Editing a nanobody against D,D-heptose 1,7-bisphosphate phosphatase

The nanobody covered a largely hydrophobic surface of D,D-heptose 1,7-bisphosphate phosphatase, formed by two helices, the strands beside them and neighbouring loops. Every structure and binding outcome described here came from computation, not measurement.

Target sequence: MKTLFLDRDGVINKKIENDYVRNWEQFEFLPNVIEALKILNSLFDRIIIVTNQRGIGRKLMTEKDLEVIHKNMLSVLSKENIKIDKIYYCPHDYKKEICNCRKPKIGMALQAKKDFPDIDFRNSIMVGDSLSDIEFGKKLE

Starting nanobody: DVQLVESGGGLVQPGGSLRLSCAASESNFSIHSMAWYRQGPGEQRELVAVIFSNGETKYADSVKGRFTISRDNAKNMVYLLMSNLRPEDTAVYYCNRLFGGPWGQGTQVTVSS

Backbone model:
């Protein structure tokens, strides 16, 4: 089973400089994301989003705010016949607490393996826009 | 803030070969997955080949076995080796990041007898 792990910010949607996407109105798809995801759905058996969402730990947004963002994002993608199998997020503020889920740590991938036991990390690819995403991908190999 | 410059297109007979090049102006080129797209006359732009940051490749069915995508991270270059070209491969070819990124001018490939 081939699994694509995919970052959200800077990959699916535009990043907001020095801030977070806190609500749906701030979420903007990057150019050509829909076209790319359609092809990737045919090339991979599973697409899983893994996203660091420190804004929650900083109390700048809530988990319910994130839920609304993801519900609307998935609604748009579904209308284009794009399937996202699961979204994992790390809500922690690394300056206040220690966690295992913030990329490049692999806690979100390990949770995905528990939820989808047929994931083979050796056949997985991570797509992201930062060095932490690349390091996350290398740790799975 | 990335710029992409495609080159290497031209007129070729069916069955011929061409090698397209893409120069990217980006300091962190190696972390990005890169792709070649093409747009035929009156058609939508379509993805033809992908090379991921880890070096793995994927191809659209229409070009599988005929096209080879590669990259040189030291030179910030992406290449598309096209062989056994057909008239239906006639298009403007663009390179870009797999997700997001600005479009260059592209390079015209014309396959005609």
């Amino acid at each position: 089973m081939k699994t694509l792990f995919l970052d959200r910010d800077g990959v699916i949607n535009k990043k907001i400089e020095n801030d977070y996407v806190r609500n749906w109105e701030q979420f903007e798809f990057l150019p050509n994301v829909i076209e790319a995801l359609k092809i990737l759905n045919s090339l991979f058996d599973r697409i899983i989003i893994v996203t660091n969402q420190r804004g929650i730990g900083r109390k700048l947004m809530t988990e319910k705010d994130l839920e609304v963002i993801h519900k609307n994002m998935l609604s748009v993608l579904s209308k284009e016949n794009i399937k996202i199998d699961k979204i994992y997020y790390c809500p922690h503020d690394y300056k206040k607490e220690i966690c295992n889920c913030r990329k490049p740590k692999i806690g979100m991938a390990l949770q995905a393996k528990k939820d989808f036991p047929d994931i083979d990390f050796r056949n997985s690819i991570m797509v992201g826009d930062s060095l932490s995403d690349i390091e996350f991908g290398k740790k799975l190999e | 803030d990335v710029q992409l410059v495609e080159s290497g297109g031209g007129l070729v007979q069916p069955g011929g070969s061409l090698r397209l090049s893409c120069a990217a102006s980006e300091s962190n080129f190696s972390i990005h997955s890169m792709a070649w797209y093409r747009q035929g006359p009156g058609e939508q732009r379509e993805l033809v080949a992908v090379i991921f940051s880890n070096g793995e490749t994927k191809y659209a069915d229409s070009v599988k076995g005929r096209f080879t995508i590669s990259r040189d991270n030291a030179k910030n270059m992406v290449y598309l080796l096209m062989s056994n070209l057909r008239p239906e491969d006639t298009a403007v070819y663009y390179c870009n990041r797999l997700f997001g990124g600005p479009w260059g001018q592209g390079t015209q490939v014309t396959v005609s007898s």

Residues are numbered sequentially along each chain, not by an antibody scheme. Each trial was compared with the best design so far, called the working design.

Trial 1 made the edit I31Y in CDR1, where the binder's Ile31 rested on target Ser130 and Ile134. Predicted affinity rose, and this became the working design. Tyr31 kept both contacts and added target Asp129 and Leu131, probably because its larger ring covered more surface.

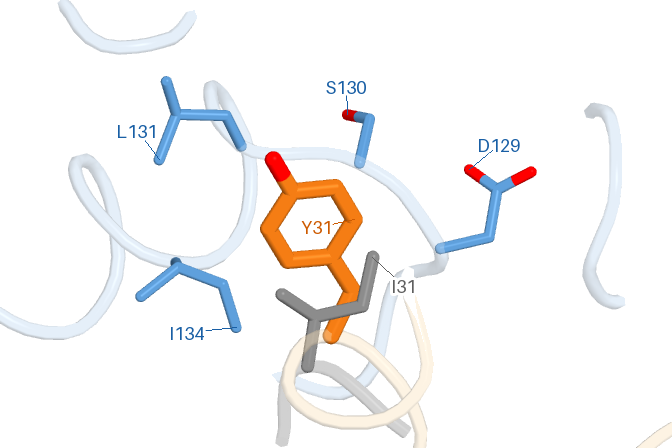
I31Y beside target Asp129, Ser130, Leu131 and Ile134, with the old side chain gray, the new one orange and target residues blue. Each close-up shows one of several predicted models, with close polar atoms joined by dashes; the text goes by what most predictions agree on, which may be fewer bonds.

Trial 2 combined E56M in CDR2 with G100R and G101T in CDR3. Glu56 lay against target Ile125, Gly100 made a backbone hydrogen bond with target Pro31, and Gly101 grazed Pro31 and Asn32. Predicted affinity fell sharply, so the edits were dropped. Met56 stayed on Ile125, Thr101 met Pro31, and Arg100 formed a salt bridge with target Asp129. However, the pose shifted and CDR1 lost Asp129 and Ser130, which may have outweighed the new charge pair.

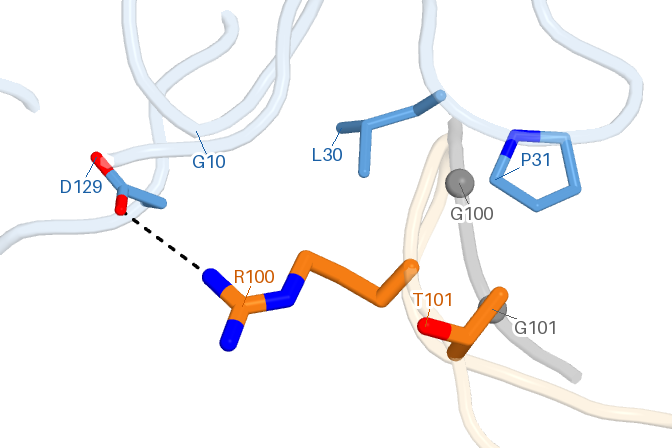
G100R and G101T near target Leu30, Pro31 and Asp129.

Trial 3 tested E56M alone, again replacing the glutamate beside target Ile125. It was predicted to be deleterious and was set aside. Met56 found no steady partner, suggesting that added hydrophobicity offered little without a surface to rest on.

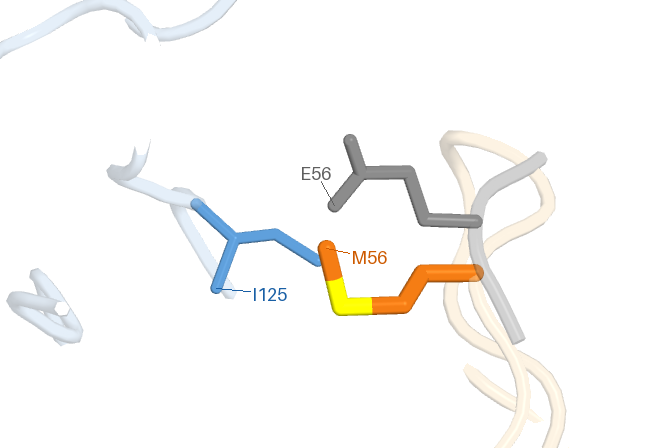
E56M beside target Ile125.

Trial 4 brought together F52Y, F99R and G100D. In CDR2, Phe52 touched target Leu40, Phe44, Ile125 and Val127. In CDR3, Phe99 filled a pocket of target Leu6, Val11, Val33, Ala36, Leu37, Leu40 and Val127, while Gly100 bonded to Pro31. The variant was predicted to bind far worse and was discarded. It had no reliable pose, although burying arginine's charge in that oily pocket is a plausible cause.

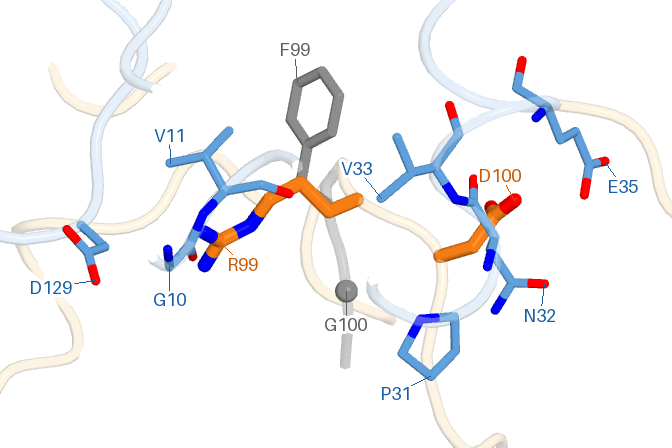
F99R and G100D laid onto the earlier pose, near target Val11, Pro31, Val33 and Asp129.

Trial 5 isolated G101T, at the glycine that brushed target Pro31 and Asn32. Predicted affinity fell steeply, and the working design stood. Thr101 leaned on Pro31, but the binder lost Gly100's hydrogen bond and Phe52's contact with target Leu40. In this setting, a branched residue may have distorted the loop.

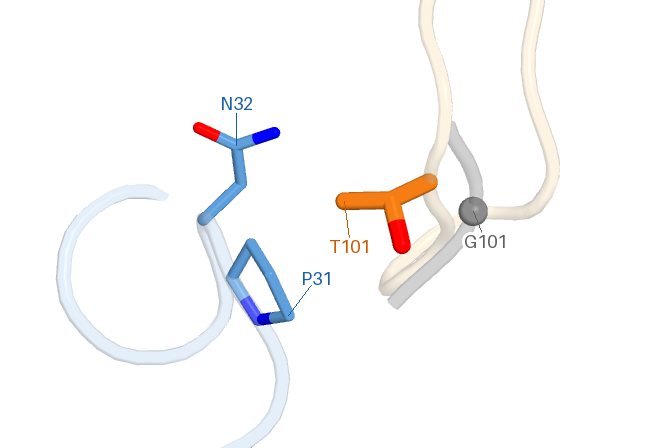
G101T beside target Pro31 and Asn32.

Trial 6 joined F52L, E56M and G101T, changing the ring on the target's Leu40 and Phe44 patch, the glutamate on Ile125 and the glycine near Pro31. The set was predicted to be beneficial, and all three edits were carried forward. In a shifted pose, Leu52 traded target Val127 for Leu43, Met56 reached target Lys2 and Leu43, and Thr101 had no stable contact. CDR1 moved off target Asp129, Ser130 and Leu131 to gather around Ile134 and Lys138. Since two of these edits had been unfavorable alone, their effects apparently depended on context, perhaps on a reseating allowed by the smaller leucine.

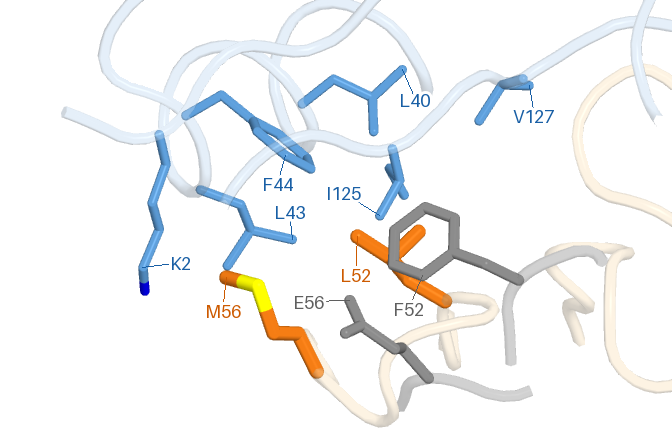
F52L and E56M among target Lys2, Leu40, Leu43, Phe44, Ile125 and Val127.

Trial 7 introduced S33G, K58R and F99I. In CDR1, Ser33 skimmed target Ile125 and Val127; in CDR2, Lys58 lay on target Ile39 and Leu43; and Phe99 occupied its pocket. Predicted binding was much worse, and none was kept. Arg58 added a hydrogen bond to target Ser42, but Gly33 made no lasting contact, Ile99 retained only target Val11, and framework contacts loosened. An underfilled pocket probably contributed.

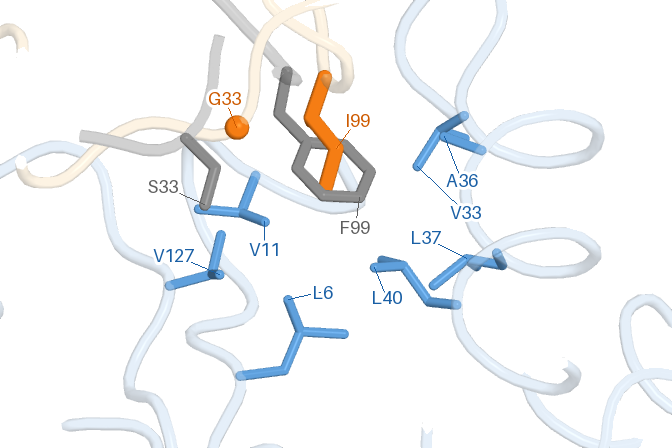
F99I and S33G with target Leu6, Val11, Val33, Ala36, Leu40 and Val127.

Trial 8 applied V50Y and N54T in CDR2, whose original residues touched target Ile39 and Ile125 respectively, plus F99L in the pocket. Predicted affinity fell, leaving the working design unchanged. The binder adopted a different pose, with Tyr50 on Ile125 and Thr54 on target Lys138. Leu99 reached target Leu6, Val11, Leu37 and Leu40 but missed Val33, Ala36 and Val127, so it may have been an incomplete substitute for the ring.

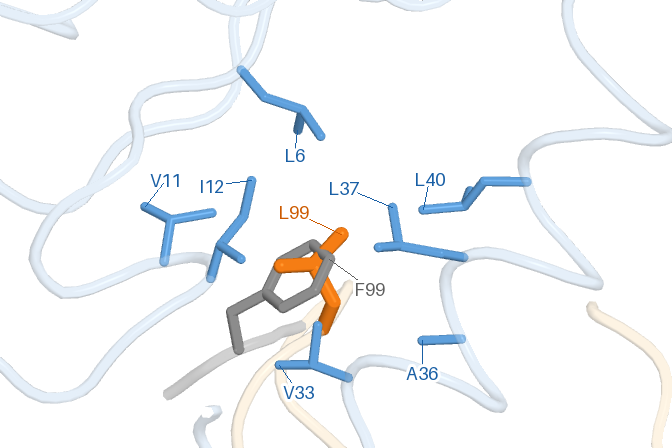
F99L among target Leu6, Val11, Val33, Ala36, Leu37 and Leu40.

Trial 9 made only S33A, at the serine lightly touching target Ile125 and Val127. This was predicted to be strongly deleterious and was not retained. Ala33 still grazed Val127, binder Arg97 gained a hydrogen bond to the backbone of target Asp129, and Leu52 lost target Leu40. These modest changes do not explain so large a fall.

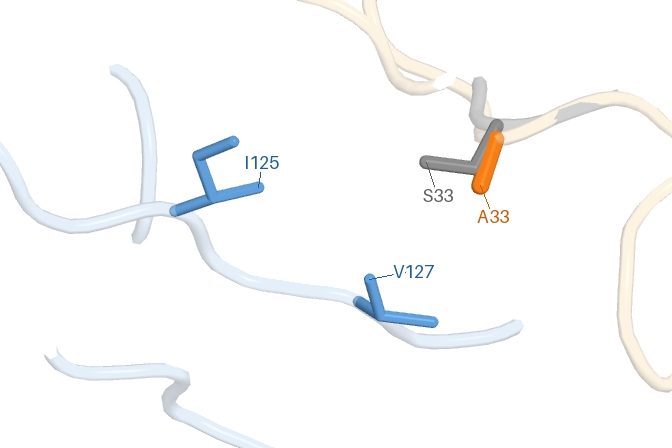
S33A beside target Ile125 and Val127.

Trial 10 combined Y31W, L52F and F99Y. Tyr31 had rested on target Ile134 and Lys138, Leu52 on target Leu40, Leu43, Phe44 and Ile125, and Phe99 in the pocket. The variant was predicted to bind far worse and was dropped. No trustworthy pose emerged. Three larger side chains may have crowded the interface, and tyrosine's hydroxyl may have lacked a partner in the pocket.

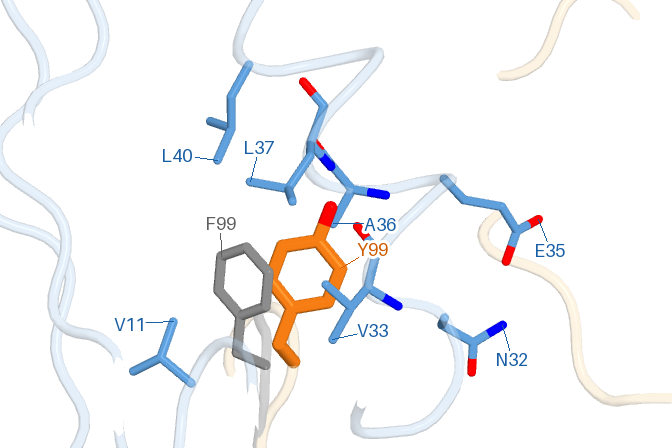
F99Y laid onto the earlier pose, among target Val11, Val33, Ala36, Leu37 and Leu40.

Trial 11 tried L52N alone, replacing the leucine on target Leu40, Leu43, Phe44 and Ile125. Predicted affinity fell a long way, so leucine stayed. The pose changed, and Asn52 held only Ile125. Asparagine is about leucine's size but polar, which suggests that this patch needed hydrophobic cover.

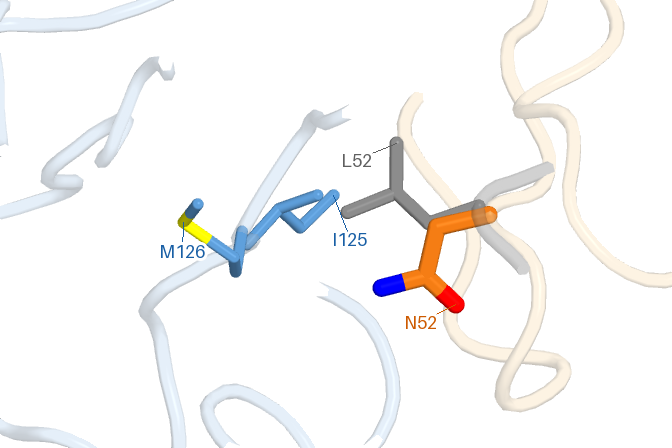
L52N near target Ile125 and Met126, with the old binder laid onto the new pose.

Trial 12 grouped Y31R, L52F and K58F. The old residues touched, in turn, target Ile134 and Lys138, the patch around Phe44, and Ile39 and Leu43. The combination was predicted to be highly deleterious and was set aside. Arg31 added a salt bridge with target Glu141 and Phe58 kept lysine's partners, but Phe52 missed target Leu40. The framework also lost Tyr37's contact with target Asn32 and Leu47's backbone hydrogen bond to target Glu35, possibly because the bulkier residues altered the seating.

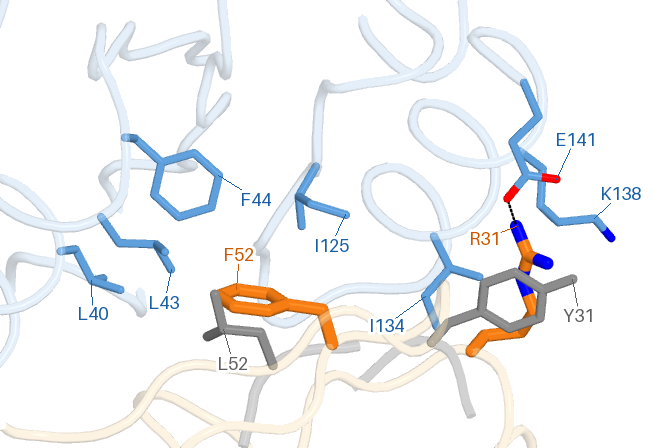
L52F and Y31R with target Leu40, Leu43, Phe44, Ile134, Lys138 and Glu141.

Trial 13 made L52M, K58Y and G100R. Leu52 covered the patch around target Phe44, Lys58 lay along target Ile39 and Leu43, and Gly100 by then had no steady contact. Predicted affinity rose, giving a new working design. Met52 and Tyr58 kept their predecessors' partners, while Arg100 remained unengaged. Met56 exchanged target Leu43 for Phe44, Phe99 regained target Leu37, and Thr101 met target Pro31. Binder Glu46 no longer sat close to target Glu35, though Leu98 lost target Ala36. Better packing and less repulsion could explain the gain, but no single edit can be credited.

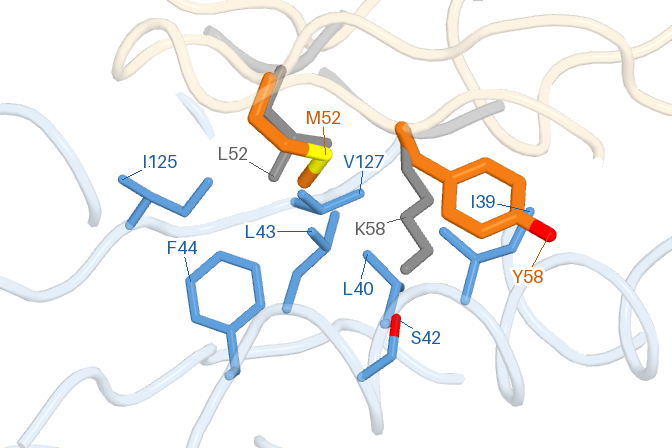
L52M and K58Y with target Ile39, Leu40, Leu43, Phe44 and Ile125.

Trial 14 combined T57F, Y58M and F99I. In CDR2, Thr57 grazed target Leu43 and Tyr58 covered Ile39 and Leu43, while Phe99 filled the pocket. The variant was predicted to bind much worse and was discarded. Phe57 still only brushed Leu43, Met58 kept just Ile39, and Ile99 reached only target Val11, Val33 and Ala36. Binder Trp103 also left target Pro31. Reduced hydrophobic burial was the likely cost.

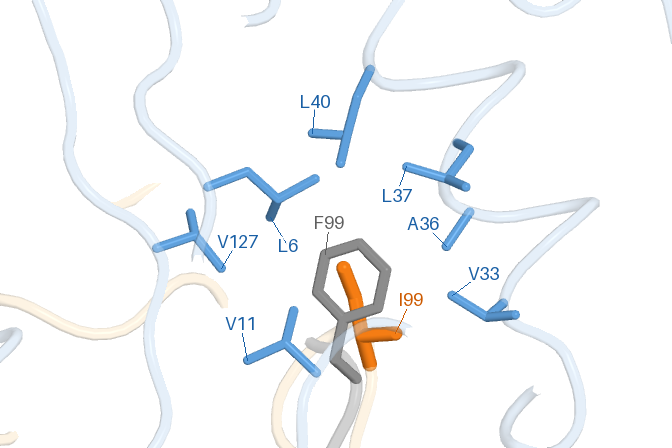
F99I among target Leu6, Val11, Val33, Ala36, Leu37, Leu40 and Val127.

Trial 15 introduced Y31F, S53F and T57E. Tyr31 lay on target Ile134 and Lys138, while CDR2's Ser53 and Thr57 skimmed target Ile125 and Leu43 respectively. Predicted affinity fell sharply, and the edits were dropped. Without a dependable pose, the contacts could not show why.

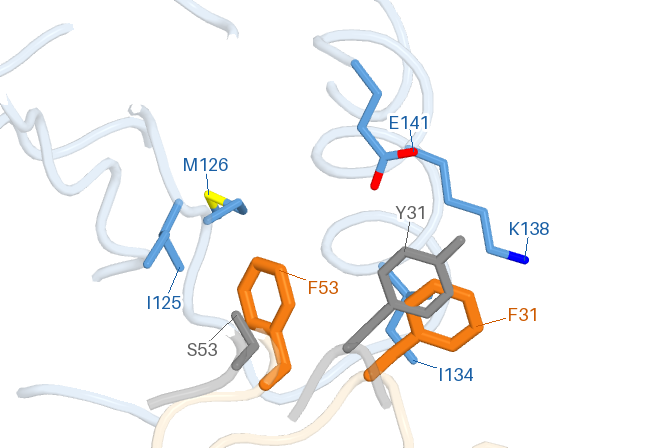
Y31F and S53F laid out near target Ile125, Ile134, Lys138 and Glu141.

The best design came from trial 13 and carried I31Y, F52M, E56M, K58Y, G100R and G101T. It was predicted to bind far better than the starting nanobody, with a confidently modelled interface.

Final nanobody: DVQLVESGGGLVQPGGSLRLSCAASESNFSYHSMAWYRQGPGEQRELVAVIMSNGMTYYADSVKGRFTISRDNAKNMVYLLMSNLRPEDTAVYYCNRLFRTPWGQGTQVTVSS

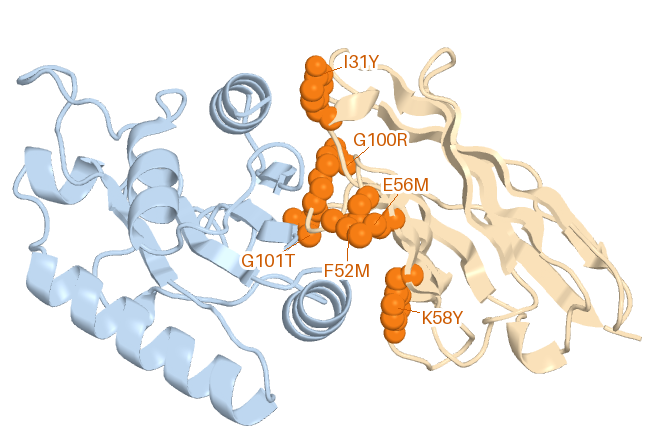
The final complex, with the target pale blue, the binder pale orange and side chains that differ from the start as orange spheres.

Against this target, the predictions favored well-fitted hydrophobic packing. Binder Phe99 anchored the pocket around target Val11, Leu37 and Leu40, and every variant replacing it fared worse, though always alongside other edits. Position 52 favored leucine or methionine over target Leu40, Leu43, Phe44 and Ile125. Tyrosine suited position 31 against target Ile134, and Tyr58 on target Ile39 and Leu43 belonged to the best combination. Met56 and Thr101 were favored only in company. Beneath the loops, framework Tyr37, Arg45 and Leu47 held the target around Asn32 and Glu35. The predictions argued against a polar residue at binder position 52, replacing Ser33 despite its faint contacts, and gaining salt bridges at the expense of existing packing.